Researcher: A histidine in the middle of a histidine triad marks this site on our target, a HIT domain-containing protein from an Actinomycetes bacterium. The binder is a nanobody, numbered sequentially along its chain.

The target sequence is MLAREGEHVAKGDGFVAIRDINPQADVHLLVLPERHVDTFRDVSAFTPDESSRMLAFIADTARQAGLEDYRVIVNAGAGAGQTVFHLHWHILGWTGGDAPGMVGV

The starting nanobody is QVQLQESGGGLVQAGGSLRLSCAASGNIDDFFMVGWYRQAPGKERELVAGIIGDVLTNYADSVKGRFTISRDNAKNTVYLQMNSLKPEDTAVYYCAVAPGPTGGSGSGYYYWGQGTQVTVSS

Co-folded model of the target and the binder:
Amino acid sequence: MLAREGEHVAKGDGFVAIRDINPQADVHLLVLPERHVDTFRDVSAFTPDESSRMLAFIADTARQAGLEDYRVIVNAGAGAGQTVFHLHWHILGWTGGDAPGMVGV
Amino acid sequence: QVQLQESGGGLVQAGGSLRLSCAASGNIDDFFMVGWYRQAPGKERELVAGIIGDVLTNYADSVKGRFTISRDNAKNTVYLQMNSLKPEDTAVYYCAVAPGPTGGSGSGYYYWGQGTQVTVSS
């Protein structure tokens, strides 16, 4: 299998959410725009409406996953840890206690 | 380690079609992204089409509606169907895979094939 089959959590409004196959938190989700944008540096390619819908989709995804408190991380560029060059947001939640100071994303 | 072998390139007249194949070997169970990139002379390598997390299929604007990426999990193979080819599609096409968005960094992260030449004559 060339790509691990991802289990999507949500899809709509030009965005998709899936579970990370190597979770670094009790809940670890990824939100990706359907259209290709390499990095966070390139979000100016989105219209204001697309940008607003992206942020809303991230928040709604966390809420639908049952997360009250959570961390949202985006890595911009290889030097900051970005490994797949299609914009993606990490949503990280811890159900049994406080979030750690650092996570390996 | 993962080894990738592209095939299906060649010379074709404008308006024609080609189907590229990428057969994978080695340890491939955990790839987050599979895709096709291309590099024309004097230009940077660019993404052509990708499958991400088995749920998202993405295309460069220049190939939308003409190219289709697909995969056959039983054969460990990724395909690029290229229709309505134009001279500007002339490039070396590379298959690439990436394990995931977590825990990797730098240029050694992707596994790349050797490339297959596609030449589109006018």

Modeller: Every structure and binding effect here comes from computation, not measurement. Each step mutates the incumbent, the best design so far, and is compared with it.

Researcher: What do Asp30 to Glu in CDR1 and Pro101 to Ala in CDR3 do to the interaction?

Modeller: Nothing notable is predicted, so the incumbent stays. Glu30 loses the salt bridge to target Arg4. Ala101 keeps proline's contact with target Leu30, loses His88 and adds a backbone hydrogen bond to Thr83. The pose shifts, and gains may offset losses.

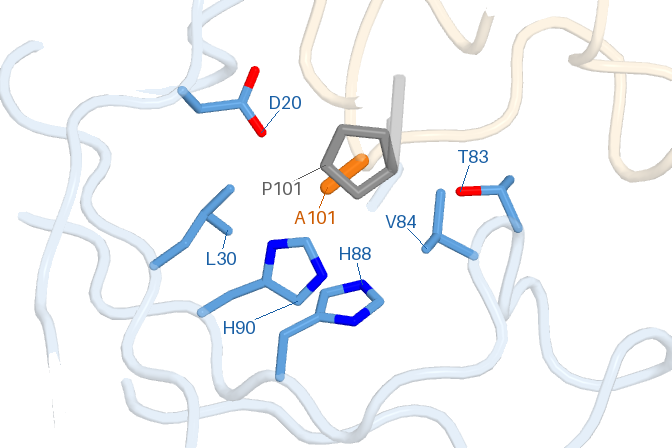
Pro101 to Ala near target Leu30, Thr83 and His88, with the old side chain gray, the new one orange and target residues blue. In every panel, a dashed line is a polar contact in that particular model; a bond that most other predictions lack is treated as absent in the text.

Researcher: Would Leu56 to Met in CDR2, with Gly103 to Arg in CDR3, help or hurt?

Modeller: Hurt, by prediction, and no reliable pose emerges. Leu56 rests against target Leu32, Glu34 and His86, while Gly103 only grazes Gly104. Flexible methionine may fit less well, or arginine may crowd the loop.

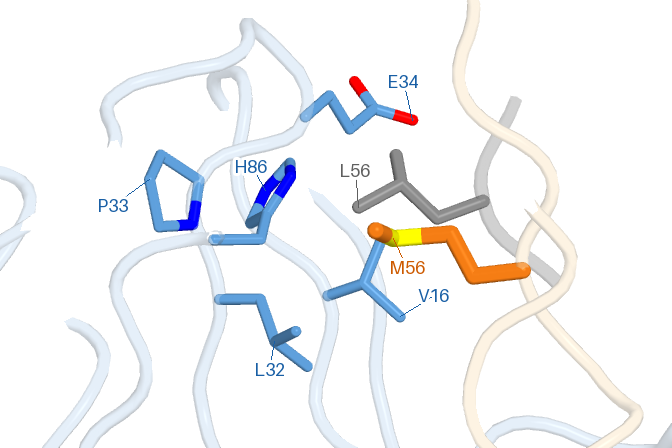
Leu56 to Met near target Leu32, Glu34 and His86.

Researcher: What's the effect of Tyr110 to Val in CDR3?

Modeller: Neutral, as modelled, and it isn't kept. Tyrosine's hydrogen bond to the backbone of target Phe85 gives way to valine's contact with Thr83, so that bond seems dispensable.

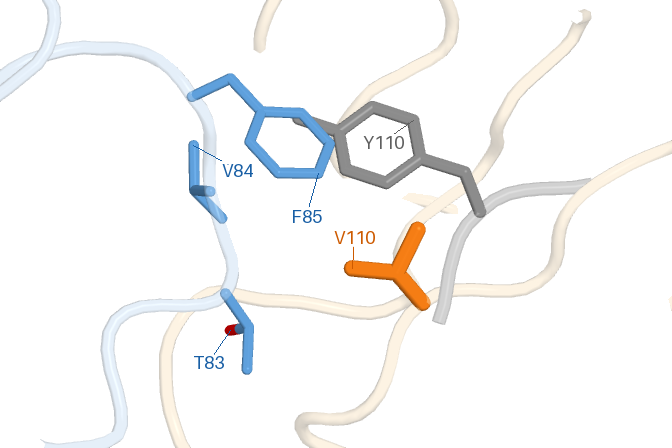
Tyr110 to Val near target Thr83 and Phe85.

Researcher: Do Met33 to Tyr in CDR1 and Thr102 to Asn in CDR3 improve recognition?

Modeller: No, predicted recognition is about the same, and neither is kept. The larger Tyr33 settles against target Val84, which methionine only brushes. Asn102 still touches target Val105 but loses threonine's hydrogen bond to Asp20 and its contact with Gln24.

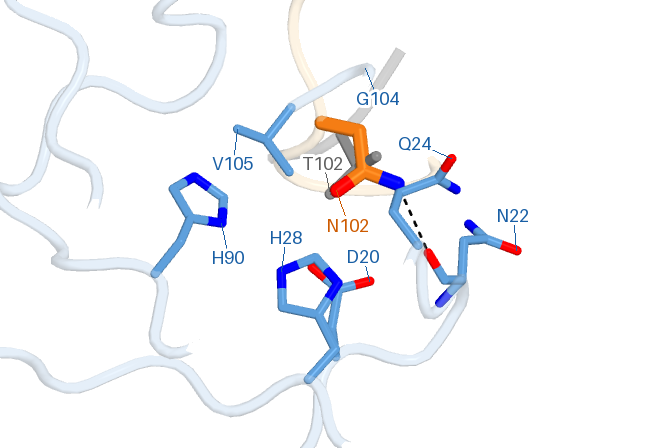
Thr102 to Asn near target Asp20, Gln24 and Val105.

Researcher: Does Gly100 to Leu in CDR3, with Tyr110 to Val, help or hurt?

Modeller: It hurts in the prediction, leaving no trustworthy pose. Val110 alone is tolerated, so suspicion falls on Leu100. The glycine's backbone hydrogen bonds to target Thr83, and so close an approach may leave little room for a side chain.

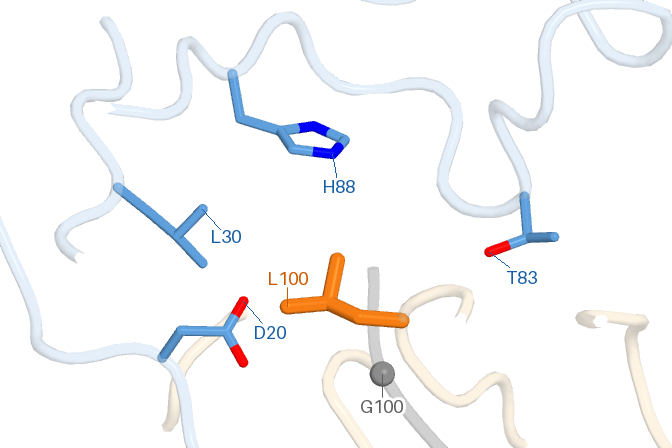
Gly100 to Leu near target Leu30, Thr83 and His88.

Researcher: Are Gly100 to Gln and Pro101 to Leu likely to make the binder stickier?

Modeller: No, it is expected to be less sticky, with its placement uncertain. The original pair lies against target Thr83, Leu30 and His88. Added bulk may again be the trouble, though losing proline's rigid ring could contribute.

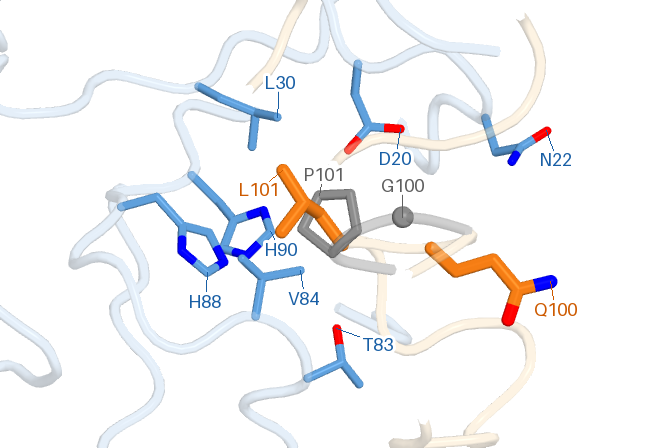
Gly100 to Gln and Pro101 to Leu near target Leu30, Thr83 and His88.

Researcher: Say what Asp29 to Ser and Asp30 to Trp, in CDR1, do to the interaction.

Modeller: It is predicted to hold, so the incumbent stays. Ser29 loses a faint contact with target Met1 and Arg4, and Trp30 trades the Arg4 salt bridge for a brush with Leu2. Again, that bridge looks expendable.

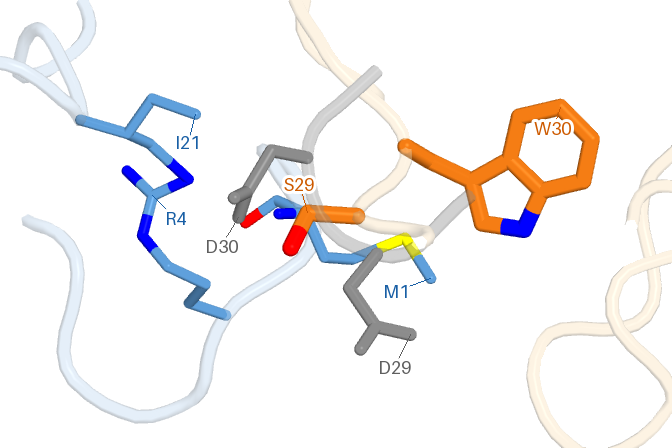
Asp29 to Ser and Asp30 to Trp near target Met1, Arg4 and Ile21.

Researcher: Would Val34 to Phe in CDR1, with Tyr110 to Met, help or hurt?

Modeller: Hurt, the prediction says, with no dependable pose. In the incumbent, Val34 touches target Leu2 and Tyr110 bonds to the Phe85 backbone. Since position 110 tolerates valine, the bulky Phe34 is a plausible cause, but it isn't isolated.

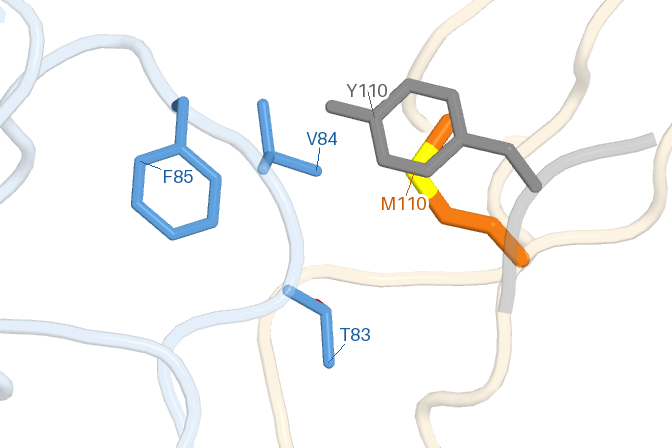
Tyr110 to Met near target Thr83, Val84 and Phe85.

Researcher: What's the effect of Leu56 to Ile and Asn58 to Gly, both in CDR2?

Modeller: Negative, as computed, and the binder finds no convincing position. Both original residues engage target His86, by packing and a hydrogen bond respectively. Isoleucine branches closer to the backbone and glycine has no side chain, so either could undermine that patch.

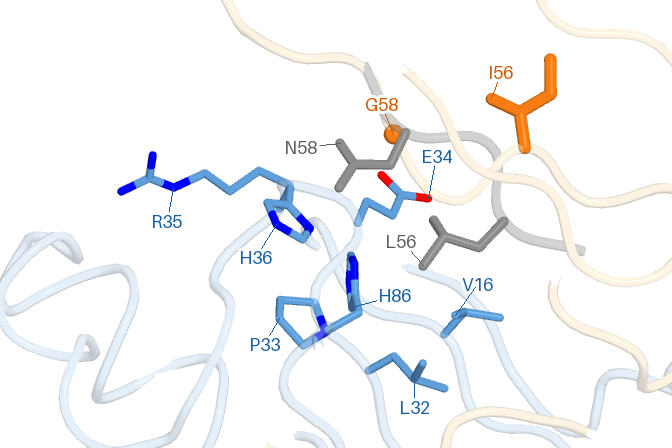
Leu56 to Ile and Asn58 to Gly, laid onto the earlier design's pose, near target Leu32, His36 and His86.

Researcher: Do Gly53 to Gln in CDR2 and Thr102 to Asp improve recognition?

Modeller: Yes, predicted recognition improves greatly, making this the incumbent. Gln53 lies against target Ile18, which glycine hardly reaches, and hydrogen bonds to the Arg19 backbone. As the pose shifts, residue 102 leaves target Asp20 and hydrogen bonds to Asn75 and the triad's His88 and His90. A carboxylate suits such hydrogen bond donors, though this step can't divide the credit.

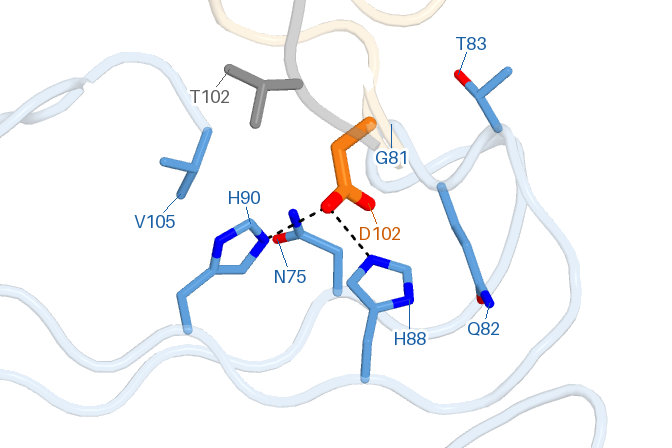
Thr102 to Asp near target Asn75, His88 and His90.

Researcher: Does Asp102 to Asn help or hurt?

Modeller: It hurts badly in the prediction. The pose shifts, and Asn102 abandons target Asn75, His88 and His90 for Asp20, Val105 and the Asn22 backbone. The side chains are nearly the same size, so the pocket probably wants the charged carboxylate itself. Asp102 stays.

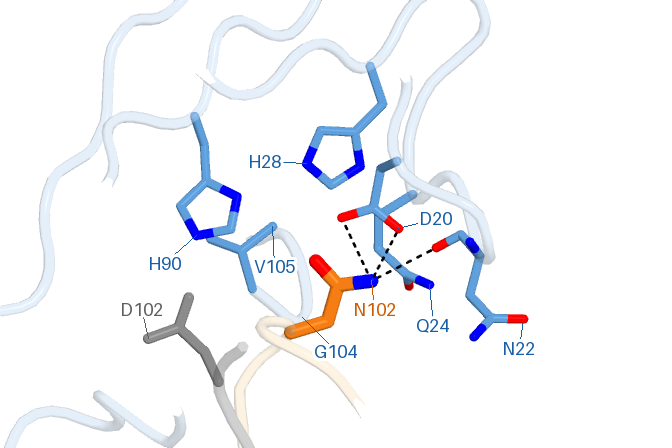
Asp102 to Asn near target Asp20, Asn22 and Val105.

Researcher: Are Gly103 to Thr and Ser107 to Arg, in CDR3, likely to make it stickier?

Modeller: Yes, it is predicted to be stickier, and both join the incumbent. Thr103 keeps glycine's backbone bond to target Gly81, drops the one to Thr83, and adds packing and a side-chain hydrogen bond at Gly81. The long Arg107 leans on target Asn22, which serine scarcely meets. Either could supply the gain.

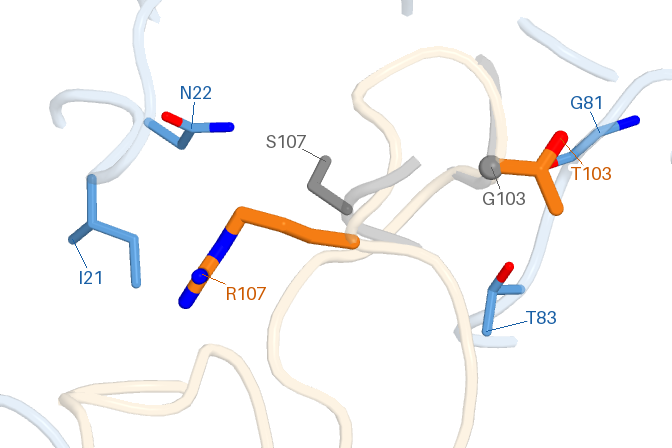
Gly103 to Thr and Ser107 to Arg near target Asn22, Gly81 and Thr83.

Researcher: What do Leu56 to His and Thr103 to Asn do to the interaction?

Modeller: They loosen it sharply, as modelled, and are dropped. His56 bonds to the backbone of target Glu34 and touches His36 and His86, but loses leucine's hydrophobic contacts with Val16 and Leu32. Asn103 lacks threonine's side-chain bond to target Gly81. Both losses may matter.

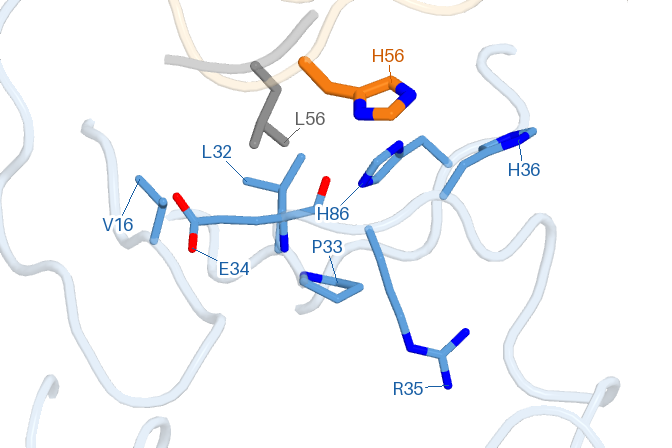
Leu56 to His near target Val16, Leu32, Glu34 and His86.

Researcher: Would Gly108 to Asn in CDR3 help or hurt?

Modeller: Hurt, and by a large predicted margin. Glycine's backbone hydrogen bond to target Thr83 shrinks to a glancing contact. Binder Pro101 also loses target Val84, and binder Arg107 loses Asn22, suggesting that the loop's shape depends on this glycine.

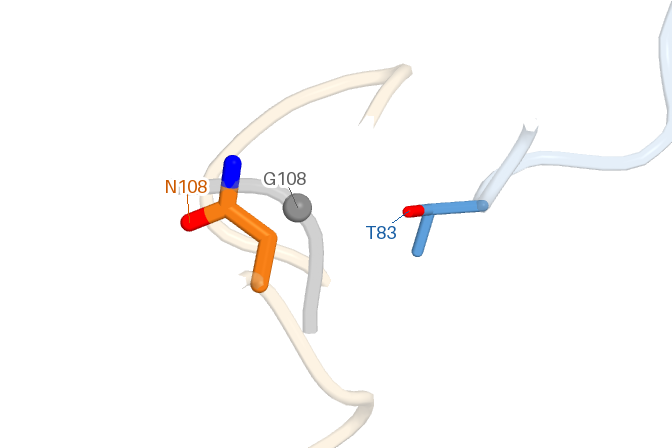
Gly108 to Asn near target Thr83.

Researcher: What's the effect of Phe31 to Trp in CDR1 with Asp102 to Tyr?

Modeller: Negative, strongly so in the prediction. Trp31 extends its contact from target Leu2 to Ala3 and Arg4. Tyr102 reaches target Asp20, His28 and His90 but loses the hydrogen bonds to Asn75, His88 and His90. As with Asn102, the missing carboxylate is the likely cost.

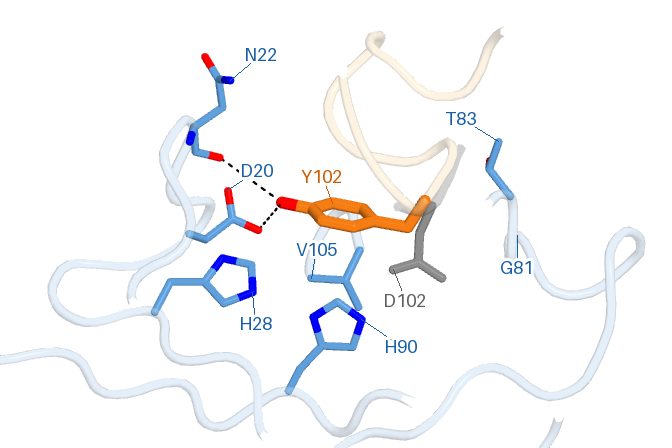
Asp102 to Tyr near target Asp20, His28 and His90.

Researcher: Does Asn58 to Phe improve recognition?

Modeller: Yes, computed recognition improves, and this becomes the incumbent. Asparagine touches target His36 and hydrogen bonds to His86, whereas phenylalanine lies against both. Aromatic packing apparently outweighs the lost bond. Binder Gln53 also gains bonds to the target backbone at Arg19 and Ile21.

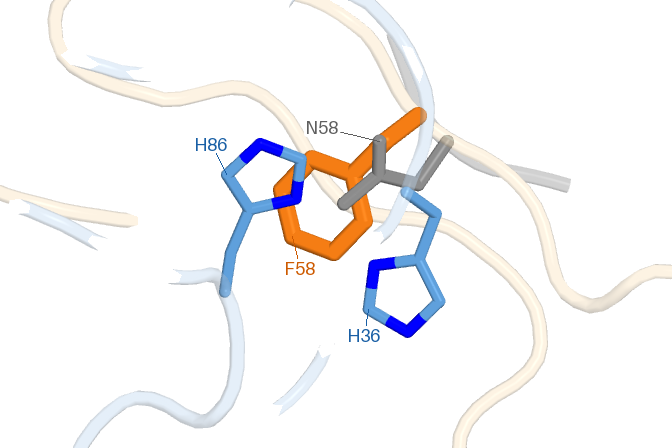
Asn58 to Phe near target His36 and His86.

Researcher: Does Tyr59 to Asp in CDR2 help or hurt?

Modeller: Neither, by prediction, so it isn't kept. Both side chains only skim target His36, probably too peripheral a contact for their chemistry to matter.

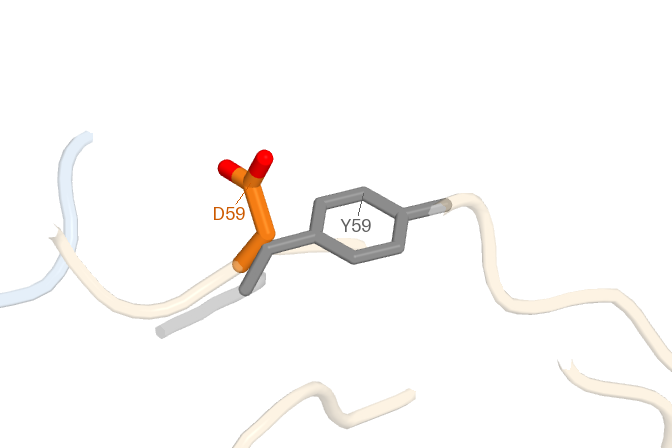
Tyr59 to Asp, with no target residue close enough to be drawn.

Researcher: Which design comes out best, and what does this target want?

Modeller: The best carries Gln53, Phe58, Asp102, Thr103 and Arg107, and is predicted to bind far better than the start, with a confidently modelled interface.

Its sequence is QVQLQESGGGLVQAGGSLRLSCAASGNIDDFFMVGWYRQAPGKERELVAGIIQDVLTFYADSVKGRFTISRDNAKNTVYLQMNSLKPEDTAVYYCAVAPGPDTGSGRGYYYWGQGTQVTVSS

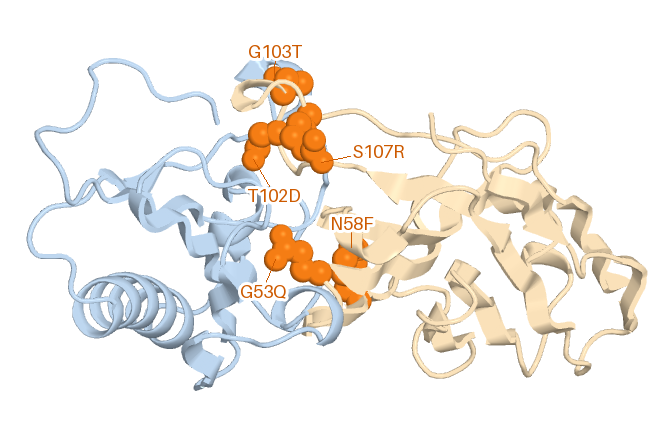
The final complex, with the target pale blue, the binder pale orange and side chains that differ from the start as orange spheres.

Modeller: The predictions most clearly favor aspartate at binder position 102, facing target Asn75, His88 and His90. Around it they favor a compact CDR3 along target Gly81, Thr83 and Val84, with Gly108 and probably Gly100 left alone. Thr103 and Arg107 help as a pair.

In CDR2 they favor an aromatic ring at 58 against target His36 and His86, and leucine at 56 against Leu32. Gln53 adds bonds to the target backbone, though its own share is untested, and every replacement of Leu56 comes with a second mutation. Binder positions 30, 59 and 110 look more forgiving. The changes to avoid are removing the carboxylate at 102, adding side chains at 100 or 108, and probably trading hydrophobic packing for polar contacts at 56.